# Side-chain replacements in a nanobody against an Actinoplanes DUF5130 protein

The target is a DUF5130 domain-containing protein from Actinoplanes.

Target sequence: MTVGEVTPLEQPAEGPFSTRQLLRLDEALRIADQVTGLNFSIYLGELGEPLRAAAEELHHQTRDPQHAVLIAVSPNQRKLEIITGAEARKRISDRDAKLAGMSMAASFAGGDLAGGLLIGIDQLATHAGAA

Starting nanobody, numbered sequentially along the chain like the target: QVQLQESGGGLVQAGGSLRLSCKASGISVSTSRVTWYRQAPGKERELVALIKSDGSTYTVDSVKGRFTISRDNVQNTVYLEMNNLKPEDTAVYYCNAMLVKIMINYWGQGTQVTVSS

A model of the two together, with the target as the first chain:
């Protein structure tokens, strides 16, 4: 008998977000950049071990890392890292990042990955304030 | 949904030329880093060329001067122009895209390039 799984849900090649969600996230990141003068980015995918070091390497590869804020999410590893460059850290404290991270994690636990990221971007940009 | 579709591969004689295309849908190539990789049988996948969102490019030494990467933002397509092809260029060529602000890797299915002696 060669009949396999009746409804296999193959992971889509396009990743976890719809085109509409990608547009909303892209817009939110660009607005955050414009308001704060920082460089906001997100990463979604697996991270090497140790997770913090892997996220820091990704952050270093962003444009203008000193003013960059990276939200790195690894859903399969159930991890979230927020990496701020030296100049960004003057405007977004570790405490602010932790609080934003807790808000995002709550949404991720509820299955709303895109919504959680939108909330987190907004909260981090609010803490950073206007440039 | 995000999709990358490679095309333009085929069988070509040594010294010949091919142009590979990577047509994107669901994302914009103008706001992405797009990379061509290749993988020969029994070998590790290797980077060949990339184009960044700002238009700057990089090409590995082994194909520099022979391969050119370019982008058409209207057609939402990235090209790899391959000239003076050699048998060692035989591989499956893959298109990869990573958005500048949203760092998720997207891969195409690959297109076969075979260069005969």
């Amino acid at each position: 008998m060669t009949v396999g799984e009746v409804t296999p849900l193959e992971q889509p090649a396009e990743g976890p977000f719809s085109t509409r969600q990608l547009l909303r996230l892209d817009e939110a990141l660009r607005i955050a950049d414009q308001v704060t003068g920082l460089n906001f980015s997100i990463y979604l995918g697996e991270l090497g071990e140790p997770l913090r070091a892997a996220a820091e390497e990704l952050h270093h590869q962003t444009r203008d890392p000193q003013h960059a804020v990276l939200i790195a999410v690894s859903p399969n590893q159930r991890k979230l890292e927020i990496i701020t460059g030296a100049e960004a850290r003057k405007r977004i404290s570790d405490r602010d990042a932790k609080l934003a991270g807790m808000s995002m994690a709550a949404s991720f636990a509820g299955g709303d990955l895109a919504g959680g990221l939108l909330i987190g971007i907004d909260q981090l940009a609010t803490h950073a304030g206007a440039a | 949904q995000v999709q990358l579709q490679e095309s333009g591969g085929g069988l070509v004689q040594a010294g010949g030329s091919l142009r590979l295309s990577c047509k994107a849908s669901g994302i914009s190539v103008s706001t992405s880093r797009v990379t061509w990789y290749r993988q020969a049988p029994g070998k590790e996948r290797e980077l060949v060329a990339l184009i960044k969102s700002d238009g700057s490019t990089y090409t590995v030494d082994s194909v520099k001067g022979r391969f050119t990467i370019s982008r058409d933002n209207v057609q939402n397509t990235v090209y790899l122009e391959m000239n003076n092809l050699k048998p060692e260029d035989t591989a499956v060529y893959y298109c990869n895209a990573m958005l500048v602000k949203i760092m998720i890797n997207y891969w195409g299915q690959g297109t076969q390039v075979t260069v005969s002696s």

All structures and binding effects described here are computed predictions, not measurements.

## Leucine 99 to valine

Replacing leucine 99 with valine in the binder's CDR3 loop leaves predicted binding essentially unchanged. Leu99 only grazes the target's Leu22, and the shorter valine has no lasting contact, so there is probably little to lose. The pose shifts, and the binder's Tyr106 comes to rest on target Gly15. The starting sequence remains the working design.

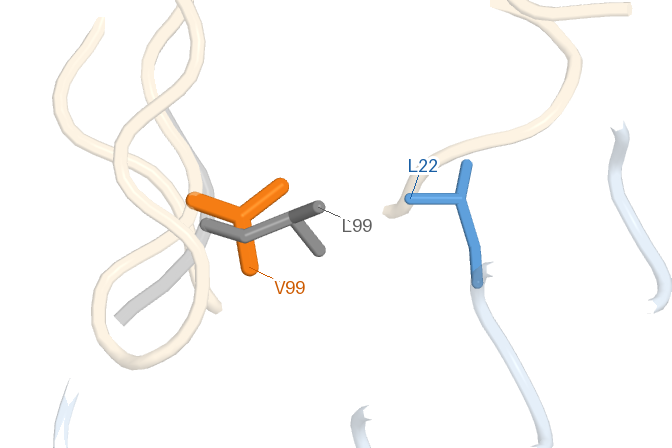
Leucine 99 to valine beside target Leu22, with the old side chain gray, the new one orange and target residues blue. These views use one predicted model apiece and draw its polar contacts as dashes; a bond that most other predictions lack is treated as absent in the text.

## Isoleucine 102 to phenylalanine

The CDR3 mutant isoleucine 102 to phenylalanine ranks far worse. Ile102 sits against a largely hydrophobic patch formed by the target's helical Leu22, Leu25, Asp26 and Leu29 and by Ile42 on a strand. With phenylalanine, the binder cannot be placed reliably, suggesting that the patch does not accommodate a large, flat ring. Isoleucine stays.

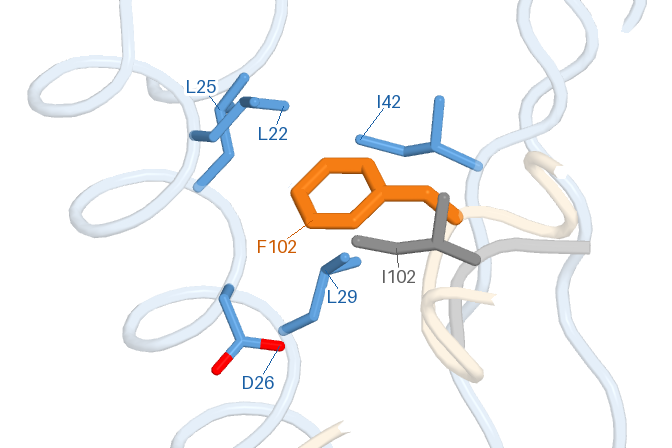
Isoleucine 102 to phenylalanine among target Leu22, Leu25, Asp26, Leu29 and Ile42.

## Isoleucine 102 to leucine

Changing isoleucine 102 to leucine is predicted to impair binding, and the mutant's position on the target is again uncertain. Leucine matches isoleucine in size and hydrophobicity but branches one carbon farther from the backbone. The target's patch therefore seems to select for shape, and isoleucine's β-branching may also favor an extended backbone. The replacement is dropped.

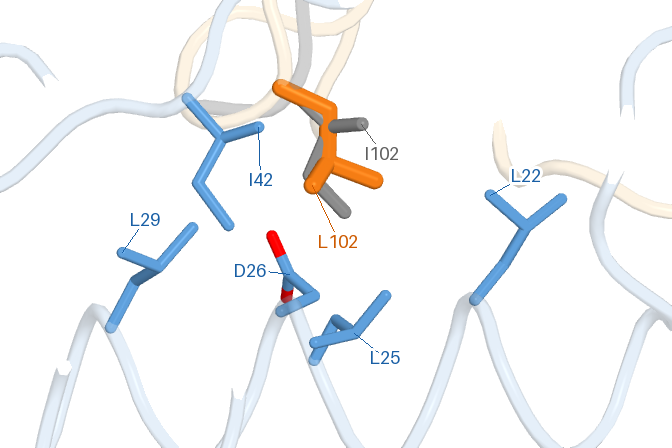
Isoleucine 102 to leucine among target Leu22, Leu25, Asp26, Leu29 and Ile42.

## Isoleucine 104 to phenylalanine

Isoleucine 104 to phenylalanine, also in CDR3, is predicted to be helpful. Isoleucine lies against target Phe17 and Leu44. The ring keeps Leu44 and trades Phe17 for the loop residues Glu14, Gly15 and Pro16. Glycine's exposed backbone and proline's ring are good partners for an aromatic face, which may explain the gain.

As the pose adjusts, the binder's Ile102 picks up target Phe17 and its Tyr106 meets Gly15, while its Met103 leaves Leu58. This mutant becomes the working design.

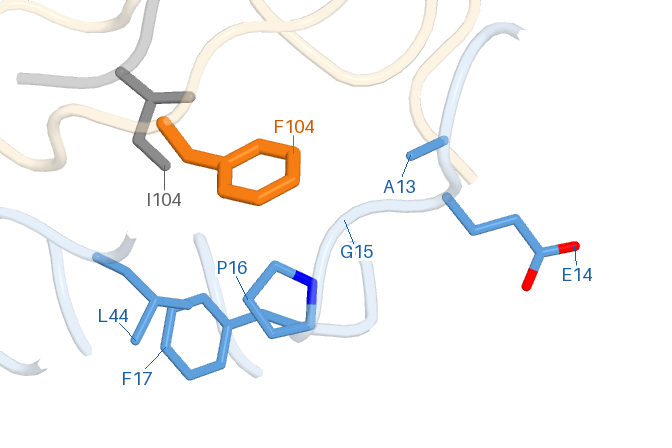
Isoleucine 104 to phenylalanine with target Ala13 through Phe17 and Leu44.

## Lysine 101 to glutamate

Predicted binding is sharply reduced when lysine 101 in CDR3 changes to glutamate. Lys101 leans on target Leu29, forms a salt bridge with Asp33, and hydrogen-bonds to Asn39 and the backbone of Phe40. Its own backbone pairs with that of target Ile42.

No dependable complex emerges for the mutant. Glutamate would presumably repel Asp33, and its side chain cannot donate hydrogen bonds as lysine's does. Lysine is retained.

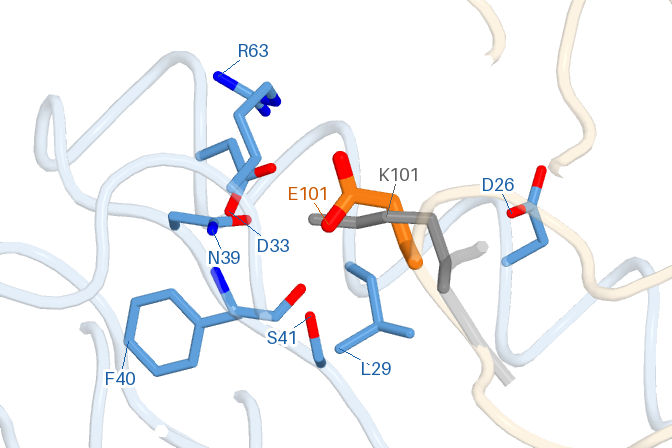
Lysine 101 to glutamate near target Asp26, Leu29, Asp33, Asn39, Phe40, Ser41 and Arg63.

## Valine 100 to aspartate

The mutant valine 100 to aspartate ranks better and becomes the working design. Either side chain at this CDR3 position merely brushes target Ser41. Elsewhere, the binder's Phe104 loses target Glu14 and its Tyr106 slips off Gly15. The contacts do not explain the gain, though a polar group may suit a position so little covered by the target.

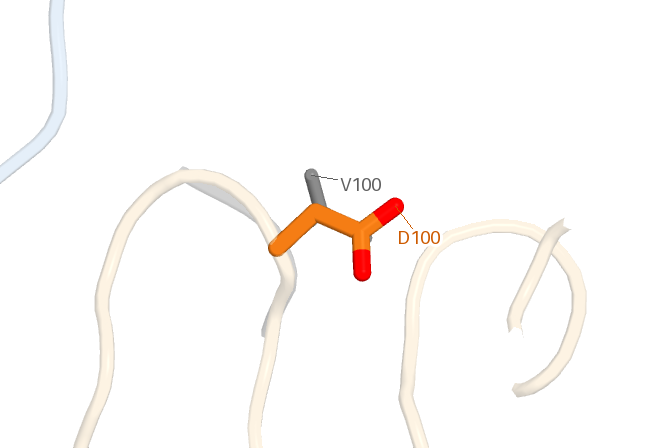
Valine 100 to aspartate, with no target residue near enough to draw.

## Phenylalanine 104 to isoleucine

Returning phenylalanine 104 to isoleucine is expected to hurt. Isoleucine keeps target Pro16 and Leu44 but exchanges Gly15 for Phe17. The pose moves, with the binder's Met103 regaining target Leu58 and its Ile102 losing Phe17. Phenylalanine is thus preferred with either valine or aspartate at binder position 100, plausibly because it covers the target loop better, and it stays.

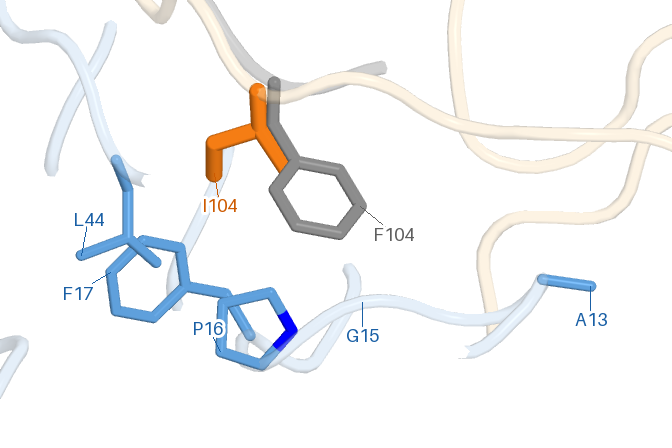
Phenylalanine 104 to isoleucine with target Ala13, Gly15, Pro16, Phe17 and Leu44.

## Tyrosine 106 to tryptophan

At the end of CDR3, tyrosine 106 to tryptophan is predicted to be harmful. Tyr106 makes only glancing contact with target Ala13, Glu14, Gly15 and Leu22. The larger ring settles against Leu22, but the pose changes, perhaps at a cost that outweighs the added packing. The working design keeps tyrosine.

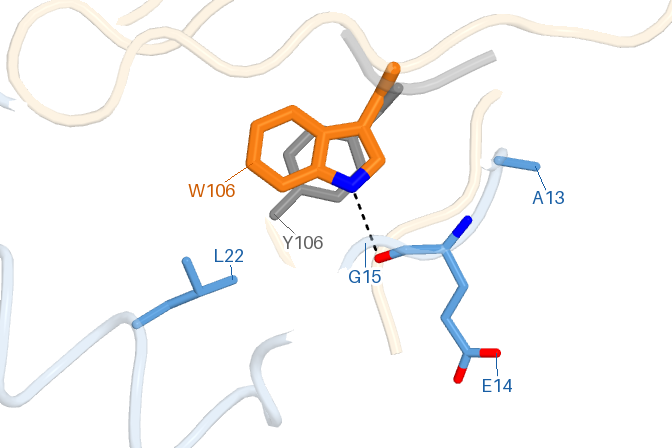
Tyrosine 106 to tryptophan near target Ala13, Glu14, Gly15 and Leu22.

## Aspartate 100 to leucine

Replacing aspartate 100 with leucine is predicted to impair binding severely. Leucine, like aspartate, hardly reaches target Ser41, so the contacts offer no explanation. Both valine and leucine rank below aspartate, which suggests that this position prefers a polar or negative group, possibly through an effect on the binder's own loop. Aspartate remains.

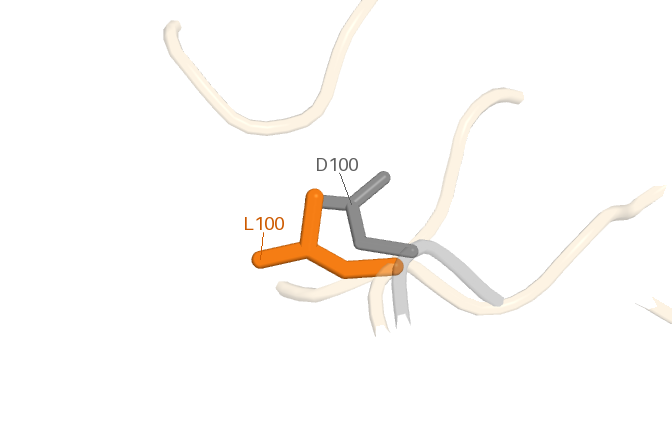
Aspartate 100 to leucine, with no target residue near enough to draw.

## Tyrosine 106 to lysine

Tyrosine 106 to lysine ranks much worse and is discarded. The tyrosine's light contacts with the target's loop and Leu22 give way to a complex too uncertain to interpret. Since neither a larger ring nor a flexible, charged chain substitutes well, tyrosine may provide a particular fit at the interface edge or support CDR3 itself.

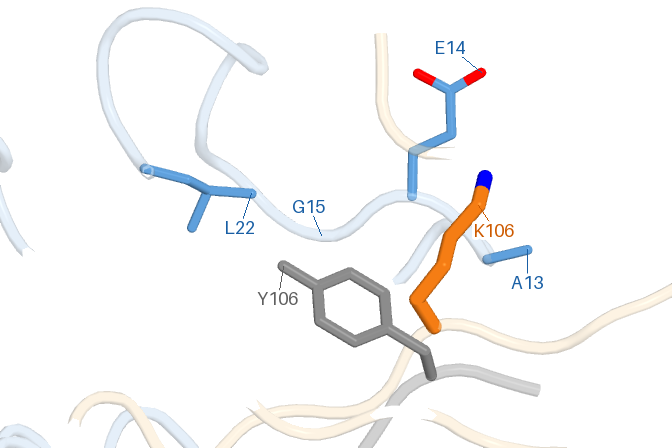
Tyrosine 106 to lysine near target Ala13, Glu14, Gly15 and Leu22.

## Phenylalanine 104 to tryptophan

With phenylalanine 104 changed to tryptophan, predicted binding is greatly reduced. Both rings rest on target Gly15, Pro16 and Leu44, so no lost partner accounts for the drop. The site may have an optimum in size and shape, with isoleucine covering it less well and tryptophan fitting awkwardly. Phenylalanine is kept.

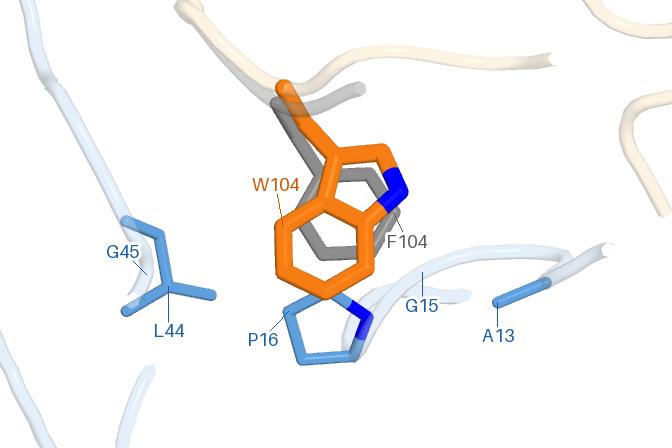
Phenylalanine 104 to tryptophan with target Ala13, Gly15, Pro16, Leu44 and Gly45.

## Asparagine 105 to threonine

The CDR3 replacement asparagine 105 to threonine is expected to hurt badly. Neither residue holds a contact with the target. In the mutant, the binder's Lys101 gains packing against target Arg30, while its Ile102 loses Phe17. The effect appears indirect, perhaps acting through the loop's conformation, and asparagine stays.

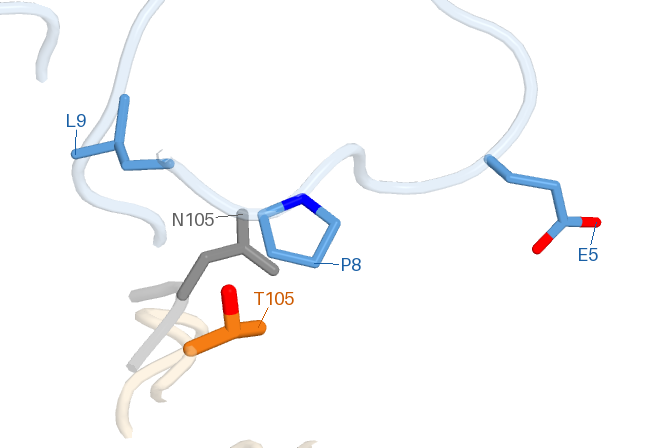
Asparagine 105 to threonine, shown with target Glu5, Pro8 and Leu9.

## Asparagine 105 to methionine

Changing asparagine 105 to methionine ranks worse than the working design and is set aside. Methionine finds no stable target partner either, and the binder's Ile102 again loses target Phe17. Asparagine tolerates backbone angles that threonine and methionine adopt less readily, which could explain both results, although the contacts cannot establish this.

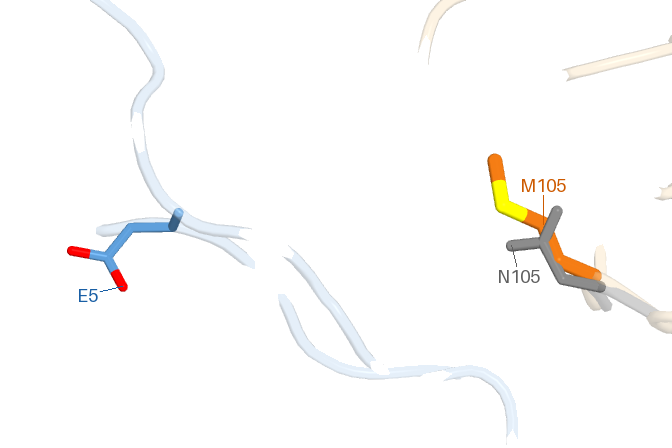
Asparagine 105 to methionine, shown with target Glu5.

## Leucine 99 to glycine

Leucine 99 to glycine is predicted to improve binding, and the mutant becomes the working design. Neither residue makes a persistent target contact in this background. The binder's Ile102 loses target Phe17 here too, so that loss alone is unlikely to explain the results at position 105.

The contacts leave the gain unexplained. Glycine may give CDR3 a backbone freedom that neither leucine nor the earlier valine allows.

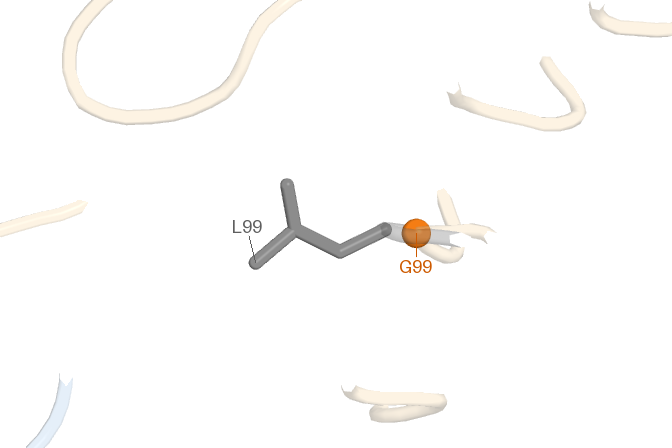
Leucine 99 to glycine, with no target residue near enough to draw.

## Isoleucine 102 to proline

Isoleucine 102 to proline is predicted to be very harmful and is not adopted. No trustworthy binding geometry is found. Proline would probably fill the target's patch around Leu22, Leu25, Leu29 and Ile42 poorly. It also lacks an amide hydrogen and constrains the chain between the binder's Lys101 and Met103, both of which pair with the target's backbone.

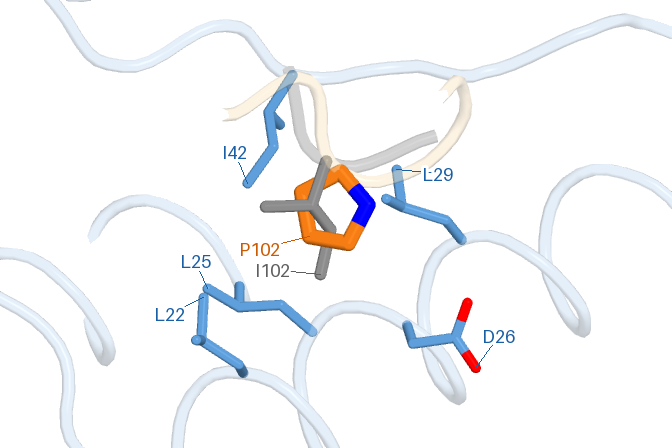
Isoleucine 102 to proline among target Leu22, Leu25, Asp26, Leu29 and Ile42.

## What the target asks of a binder

The best design carries leucine 99 to glycine, valine 100 to aspartate and isoleucine 104 to phenylalanine. It ranks far better than the start, and its interface is predicted with confidence.

Its sequence is: QVQLQESGGGLVQAGGSLRLSCKASGISVSTSRVTWYRQAPGKERELVALIKSDGSTYTVDSVKGRFTISRDNVQNTVYLEMNNLKPEDTAVYYCNAMGDKIMFNYWGQGTQVTVSS

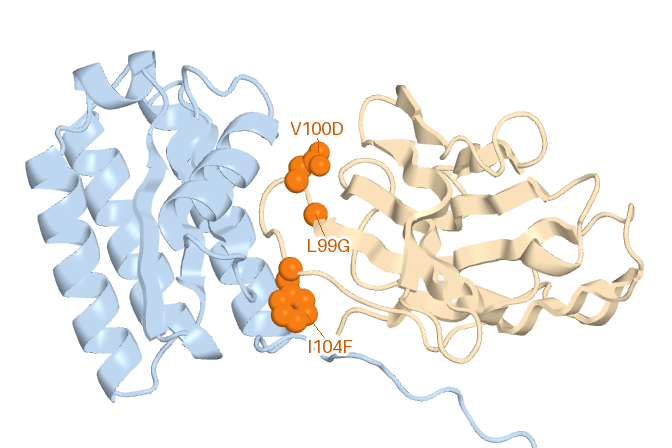
The final complex, with the target pale blue, the binder pale orange and side chains that differ from the start as orange spheres.

The predictions favor a CDR3 that runs along the target's strand, with binder residues 101 to 104 carrying the interface. Lys101 pairs its backbone with target Ile42, while Met103, which is not varied, pairs with Ile42 and Leu44 and packs against Ile42 and Tyr43. From the framework, Gln1 makes a backbone hydrogen bond to target Thr19, and Trp107 rests on Pro12.

At binder position 101, the predictions favor a long, positive hydrogen-bond donor facing target Asp33, despite the like charge of nearby Arg63. Position 102 prefers isoleucine's branched hydrophobic shape between helix and strand, and position 104 prefers a phenyl ring against target Gly15, Pro16 and Leu44. Around this core, the binder's Gly99, Asp100, Asn105 and Tyr106 are favored despite little direct contact.

The predictions argue against glutamate at 101, leucine, phenylalanine or proline at 102, and aliphatic side chains at 100. They also discourage enlarging the rings at 104 or 106 to tryptophan, placing lysine at 106, or exchanging Asn105 for threonine or methionine.